Editing a minibinder against a Cyclobacterium NO VEIN domain protein

The target was the Protein NO VEIN C-terminal domain-containing protein from Cyclobacterium.

Target sequence: MNDSTTNDFVNFELDGREKAIDFLNRLKFTNLASTVNPFDTFDLIGFSNKSEPCVIEVKTRNVNIDSYPDVLIEKHKFESLIQYTDLGFIPLYLCIYKDGIILFNLKNEKEKNLIVSPVDCPSTTVETKSITKKDCYFLKPSIKGTFKNETTNIT

Starting binder sequence: PTPKERAEIKQQIKEDKHGARLMKGLIAMLERKLAKARADGDKHMAGMVATLVRQLKKNYPANKRTIRALEAMVN

Modelled complex:
Amino acid sequence: MNDSTTNDFVNFELDGREKAIDFLNRLKFTNLASTVNPFDTFDLIGFSNKSEPCVIEVKTRNVNIDSYPDVLIEKHKFESLIQYTDLGFIPLYLCIYKDGIILFNLKNEKEKNLIVSPVDCPSTTVETKSITKKDCYFLKPSIKGTFKNETTNIT
Amino acid sequence: PTPKERAEIKQQIKEDKHGARLMKGLIAMLERKLAKARADGDKHMAGMVATLVRQLKKNYPANKRTIRALEAMVN
């Protein structure tokens, strides 16, 4: 069971969680913690600056914020996260880019007229054959939810 | 710590204690929802609620340890 490639993917995700926690702390979130099970539907749990309980999915993207006009989320992930609103939680989608962060409140996104679009998802050479289509939403970032880094102000 | 740093730490303690009280109430509410989901045979809801309860019950004592560490800094 000792797979260095698997450990590299896990460490990459944990680094993204640390960056997300640092960012959310600067937004005055409190009591943030990573989930115990790596297969849970969300990565972080905590309270917003308004004392609202939140579940947070963290996604790392190896592109700049302006590389695409919209931000992709798989429909099944969106729908899984939105179910937590029935329990009084705010589901957040936190996307880490090379040059900043985009934060979505999925409860607010649900109130918009979201369009389901099938997206081609290439198979890996070692898993399944060919390209499959996955239903996705494209979320439009807002100015308020977009936090760009400055090139000289990294510390 | 400086007087400014002490004030900031005391404010953080206040906020973390407030969060701990919210966590305790949230756990109690979710445990009631978990019992209902299990009684209804709703395995999906029960799994979802159980995950939240487990995570919050882990977070609560860690949060209390953090509060105690902060209190020691301003004793």

All structures and binding changes here came from a computational model of the interface, and none was measured.

The first variant, D16→E with K58→S, was predicted to bind no differently from the starting design. In the binder's first helix, D16 had only grazed the target's N31, and the longer glutamate reached it with a hydrogen bond. In the second helix, serine gave up K58's faint contact with target V36, while binder N59 settled against target A33. Neither edit was kept.

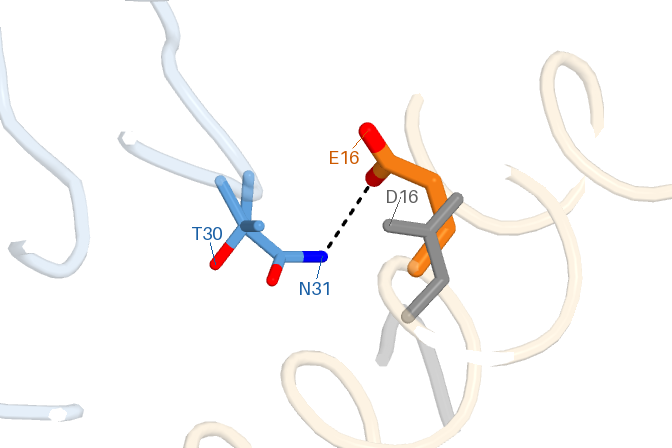
D16→E beside target T30 and N31, with the old side chain gray, the new one orange and target residues blue. In every panel, a dashed line is a polar contact in that particular model; a bond that most other predictions lack is treated as absent in the text.

For Q55→Y, the model returned essentially unaltered binding. Q55, in the second helix, had hydrogen-bonded to the backbone of target S34 and rested against T35 and I45. Tyrosine kept T35, lay against D40, and hydrogen-bonded to D40 and the V36 backbone. Binder L52 also reached target L87, and binder N59 bonded to the target's N31 backbone. The new contacts may merely have offset those lost, and the edit was set aside.

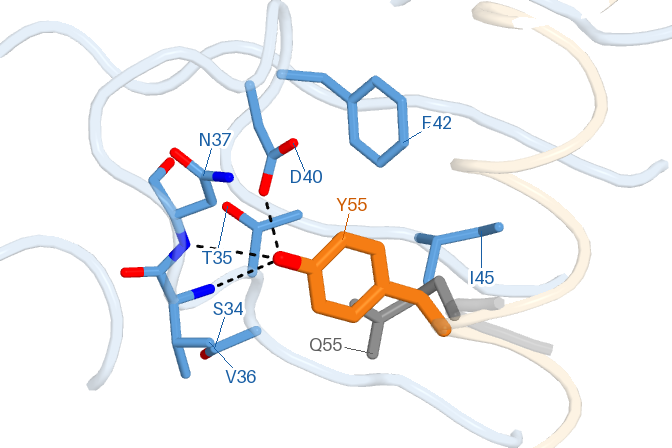
Q55→Y with target S34, T35, V36, N37, D40, F42 and I45.

With L26→I and Q55→K together, predicted binding worsened sharply. The model could not place this binder with confidence, so there were no new contacts to read. L26, in the first helix, had sat against the target's hydrophobic F47, P53 and F89. Isoleucine branches closer to the backbone and might have fitted there poorly, or lysine's charge might have been unwelcome near target I45. The blame could not be divided, and both edits were dropped.

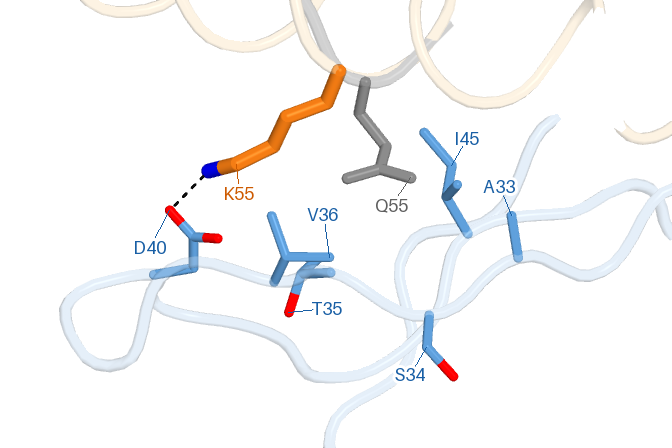
Q55→K with target A33, S34, T35, V36, D40 and I45.

There was reason to expect that Q55→V would leave binding neither stronger nor weaker. The short, nonpolar valine touched only target T35, losing I45 and the hydrogen bond to S34. Elsewhere, binder H44 and N59 leaned on target Q83 and A33, respectively, and binder L26 slipped off target P53. Glutamine's hydrogen bond seemed dispensable, but the working design stayed as it was.

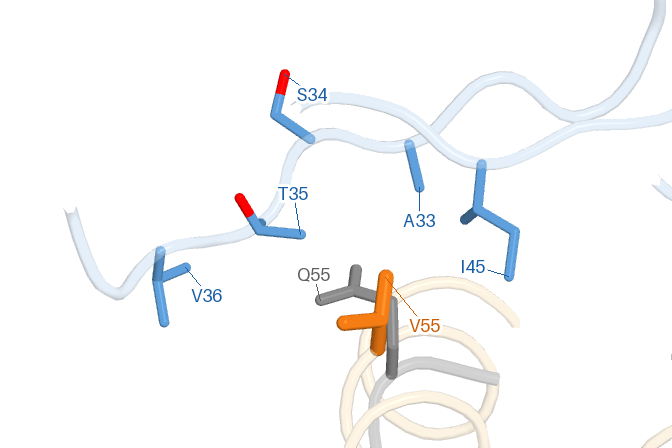
Q55→V with target A33, S34, T35, V36 and I45.

L22→Y made the binder bind worse in the prediction. L22, in the first helix, had lain against F47 and S51 in the target's strands, and tyrosine held only F47. New contacts from binder L52, L56 and N59 did not compensate. The larger, more rigid ring probably suited this spot less well, and leucine was retained.

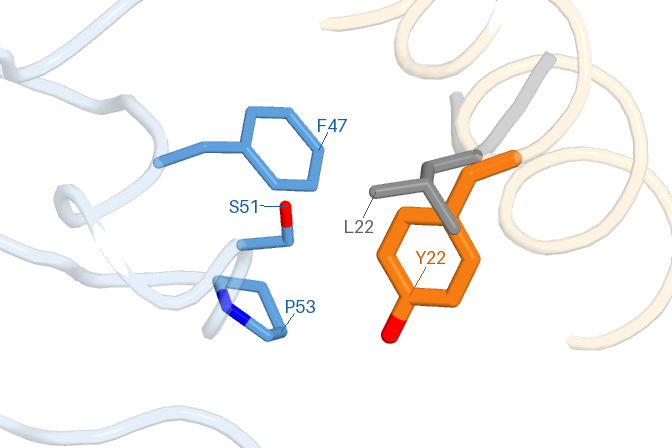
L22→Y with target F47, S51 and P53.

Modelled binding was about the same after K33→E. Both side chains rested against L87, in a target helix. That contact presumably used the carbon stem the two residues share, which would explain why reversing the charge on the binder's first helix mattered so little. The edit was not adopted.

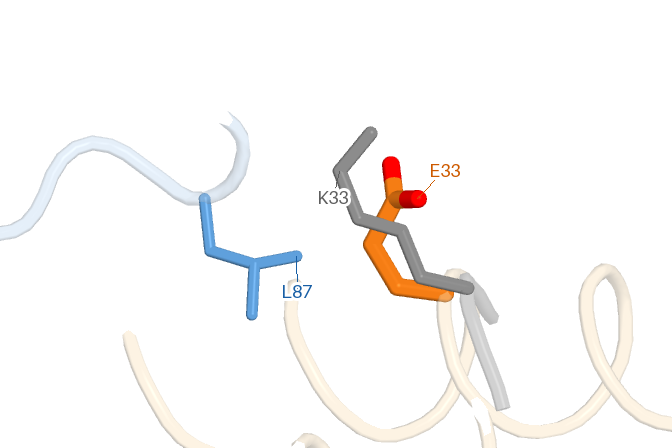
K33→E beside target L87.

The predicted verdict on D16→H with M48→I was steady binding. Histidine, like aspartate, only brushed target N31. In the second helix, M48 had spanned target Q83, Y84 and L87, and the shorter isoleucine kept Q83 and Y84. Reaching L87 from this position appeared optional. Neither edit was carried forward.

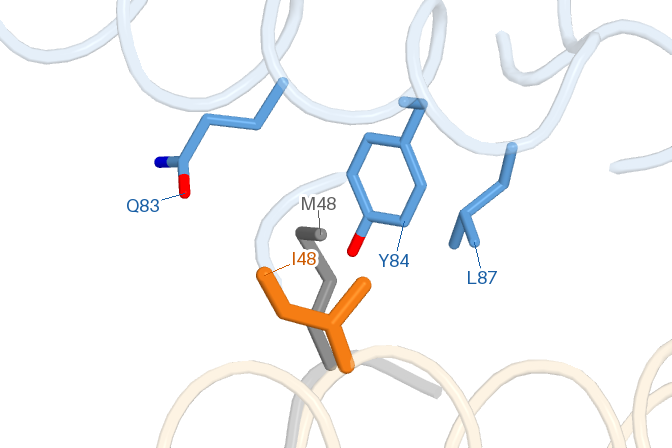
M48→I with target Q83, Y84 and L87.

H44→N with Q55→Y was expected to have little effect on binding. In the second helix, asparagine preserved histidine's hydrogen bond to target Q83. Tyrosine lay against target T35, D40 and F42, and hydrogen-bonded to D40 and the backbones of V36 and N37. Even this fuller engagement of the target loop brought no clear benefit, so the starting sequence remained the working design.

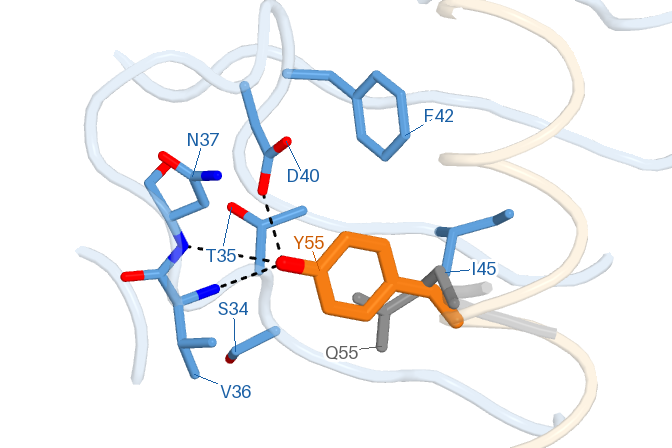
Q55→Y with target S34, T35, V36, N37, D40, F42 and I45.

M29→R was predicted to make the binder bind better. M29, in the first helix, had scarcely reached target L87, whereas arginine hydrogen-bonded to that residue's backbone. Arginine is long and ends in a group that donates hydrogen bonds readily to carbonyl oxygens. It plausibly added a polar anchor beside the hydrophobic contacts already surrounding L87. This variant became the working design.

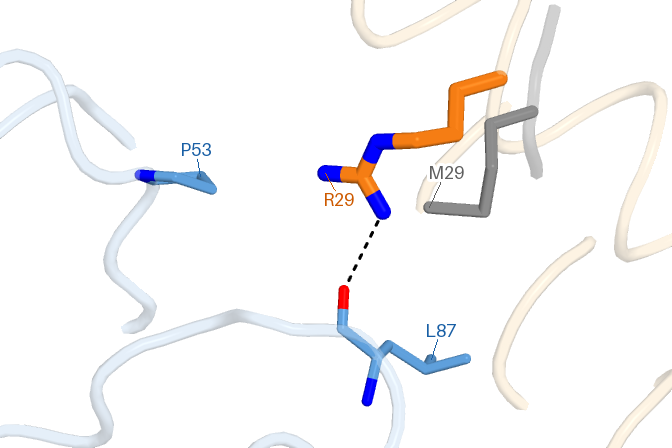
M29→R with target P53 and L87.

On that background, V49→T gave much the same modelled binding. Valine, in the second helix, had been in firm contact with target L87. Threonine, similar in shape but with a hydroxyl replacing a methyl, made only slight contact. Other binder residues around L87 may have made the loss easy to absorb. Valine stayed.

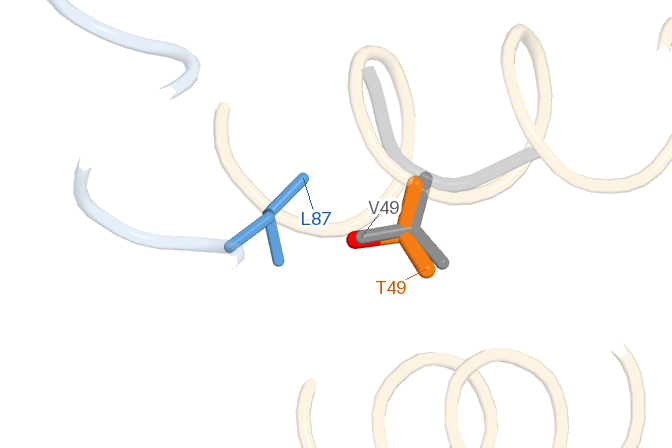
V49→T beside target L87.

With Q55→Y and P61→A together, predicted binding improved. In the working design, Q55 had touched target T35 and bonded to the S34 backbone. Tyrosine spread across T35, D40, F42 and I45, hydrogen-bonding to D40 and the V36 backbone. Binder T51 and L56 gained target F42 and F47, respectively, and binder N59 bonded to the target's N31 backbone, while binder L22 lost target F47 and S51.

Position 61 had no lasting target contact as either residue, but it lay in the second helix, where alanine can supply the backbone hydrogen bond that proline lacks. A more regular helix may have seated the tyrosine better. However, Q55→Y had been neutral without R29, and P61→A was never tried alone, so neither could be given the credit. Both entered the working design.

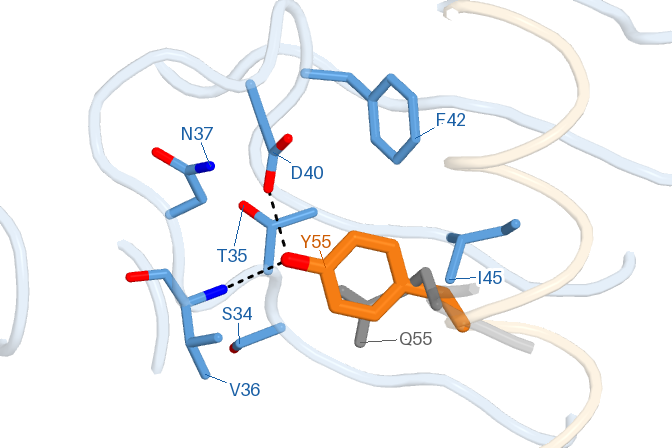
Q55→Y with target S34, T35, V36, N37, D40, F42 and I45.

There was no reason, from the model, to expect V53→I to strengthen or weaken binding. Neither side chain at this second-helix position made regular contact with the target, so the extra carbon probably had nothing there to engage. Binder L22 and M48 picked up target S51 and L87, respectively, without evident benefit. The edit was left out.

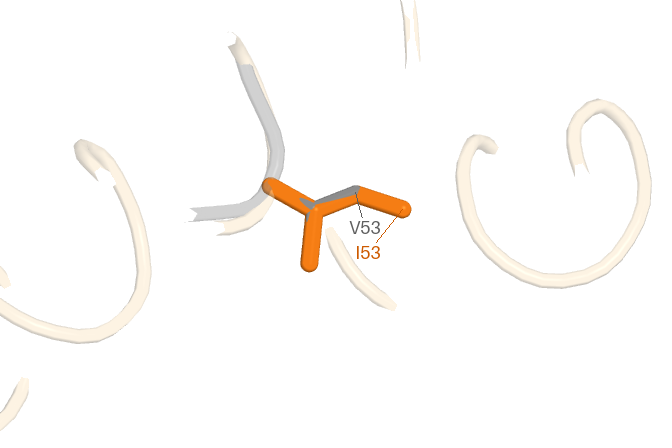
V53→I, with no target residue close enough to be drawn.

The variant carrying M45→F and Y55→N was predicted to bind about as well as the working design. Phenylalanine, in the second helix, met target L87 as methionine had. Asparagine lost the tyrosine's nonpolar contacts with target D40 and F42, but kept T35, I45 and the hydrogen bonds to V36 and D40. Binder L22, T51 and K58 gained contacts, and binder R29 lost its bond to the target's L87 backbone. In this combination, neither that bond nor a ring at 55 appeared essential. The working design was unchanged.

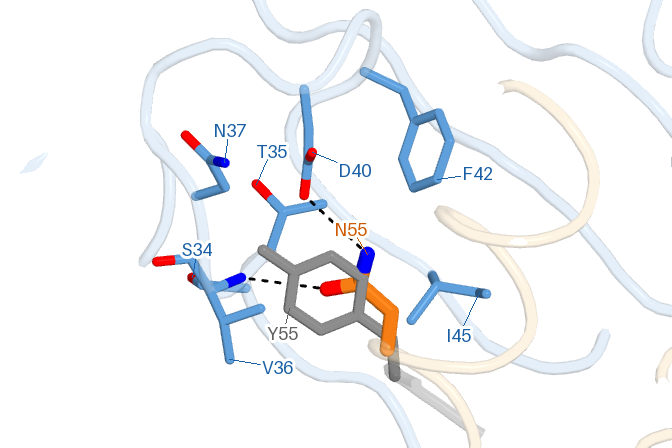
Y55→N with target S34, T35, V36, N37, D40, F42 and I45.

For H18→D with H44→F, the computed result was again little change in binding. H18, in the first helix, had bonded to target S51 in the starting design but by now only skimmed it, and aspartate made no sustained contact. Phenylalanine replaced H44's hydrogen bond to target Q83 with a nonpolar contact, and binder M48 regained target L87. Position 44 thus seemed to accept either kind of contact with Q83. Neither edit was kept.

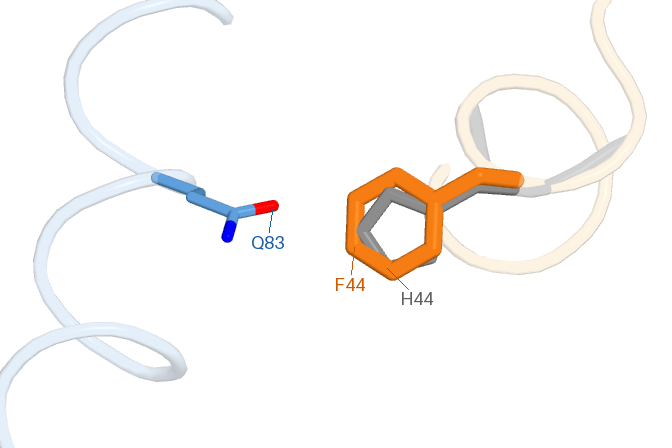
H44→F beside target Q83.

The prediction for M23→K was worse binding. M23, in the first helix, had rested on target N31 and F47. Lysine kept both and added a hydrogen bond to N31, while binder M48 reached target L87, so the contacts alone did not explain the decline. One possibility was that partly burying a charge beside F47 cost more than the hydrogen bond repaid. Methionine was retained.

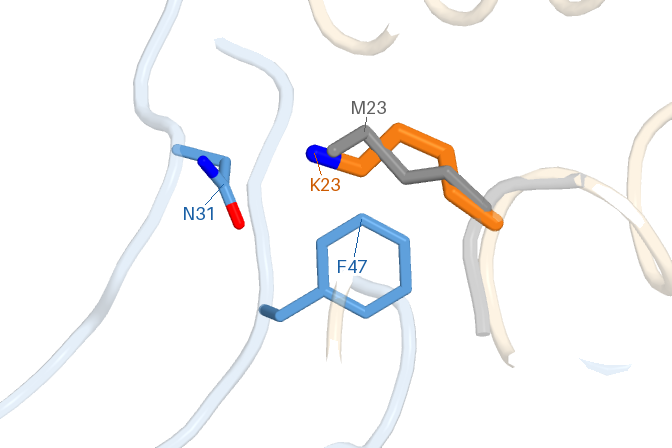
M23→K with target N31 and F47.

K58→R was expected to make binding neither stronger nor weaker. Lysine had no persistent target contact in the working design, and arginine just grazed target V36. Together with the earlier serine variant, this suggested a peripheral position. The edit was not kept.

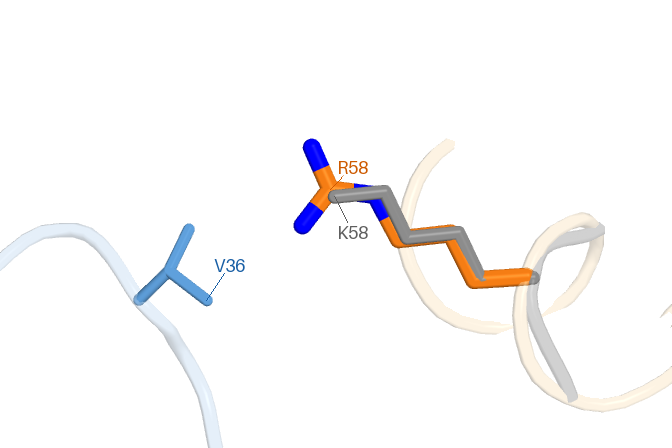
K58→R beside target V36.

The best design overall carried M29→R, Q55→Y and P61→A. It had a confidently modelled interface and was predicted to bind far better than the starting design.

Final binder sequence: PTPKERAEIKQQIKEDKHGARLMKGLIARLERKLAKARADGDKHMAGMVATLVRYLKKNYAANKRTIRALEAMVN

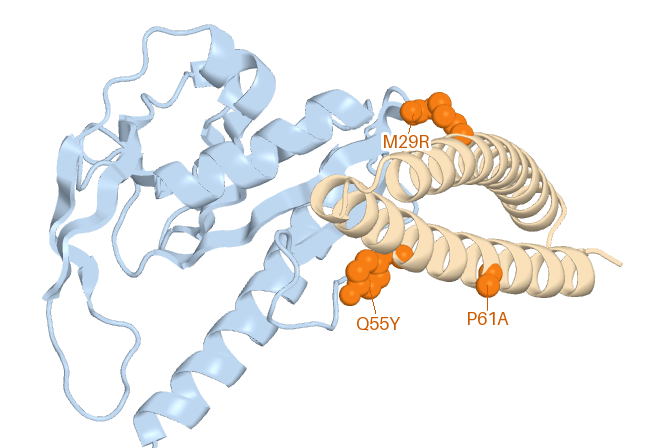
The final complex, with the target pale blue, the binder pale orange and the side chains that differ from the start as orange spheres.

Overall, the predictions favored a binder that laid nonpolar side chains from both helices over the target's F42, I45, F47, P53, Y84, L87 and F89. Binder M23, L26, L30, L52 and L56 carried much of that surface, although L30, L52 and L56 were never varied. The stem of K33, along with M45, M48 and V49, covered the target helix around L87 and tolerated the substitutions tried.

Around this core, the predictions favored arginine at binder position 29, within reach of the target's L87 backbone, and tyrosine at 55 together with alanine at 61. Position 55 faced the target loop around T35, V36 and D40, where asparagine served comparably in a variant that also carried M45→F. Binder N59 added a hydrogen bond to the target's N31 backbone, while binder position 44 could meet target Q83 with a polar or an aromatic side chain.

The predictions argued against tyrosine at binder position 22 and lysine at 23, both next to target F47, and most strongly against combining L26→I with Q55→K. Edits at binder positions 16, 18, 53 and 58 offered little, and an added hydrogen bond was not by itself a sign of better predicted binding.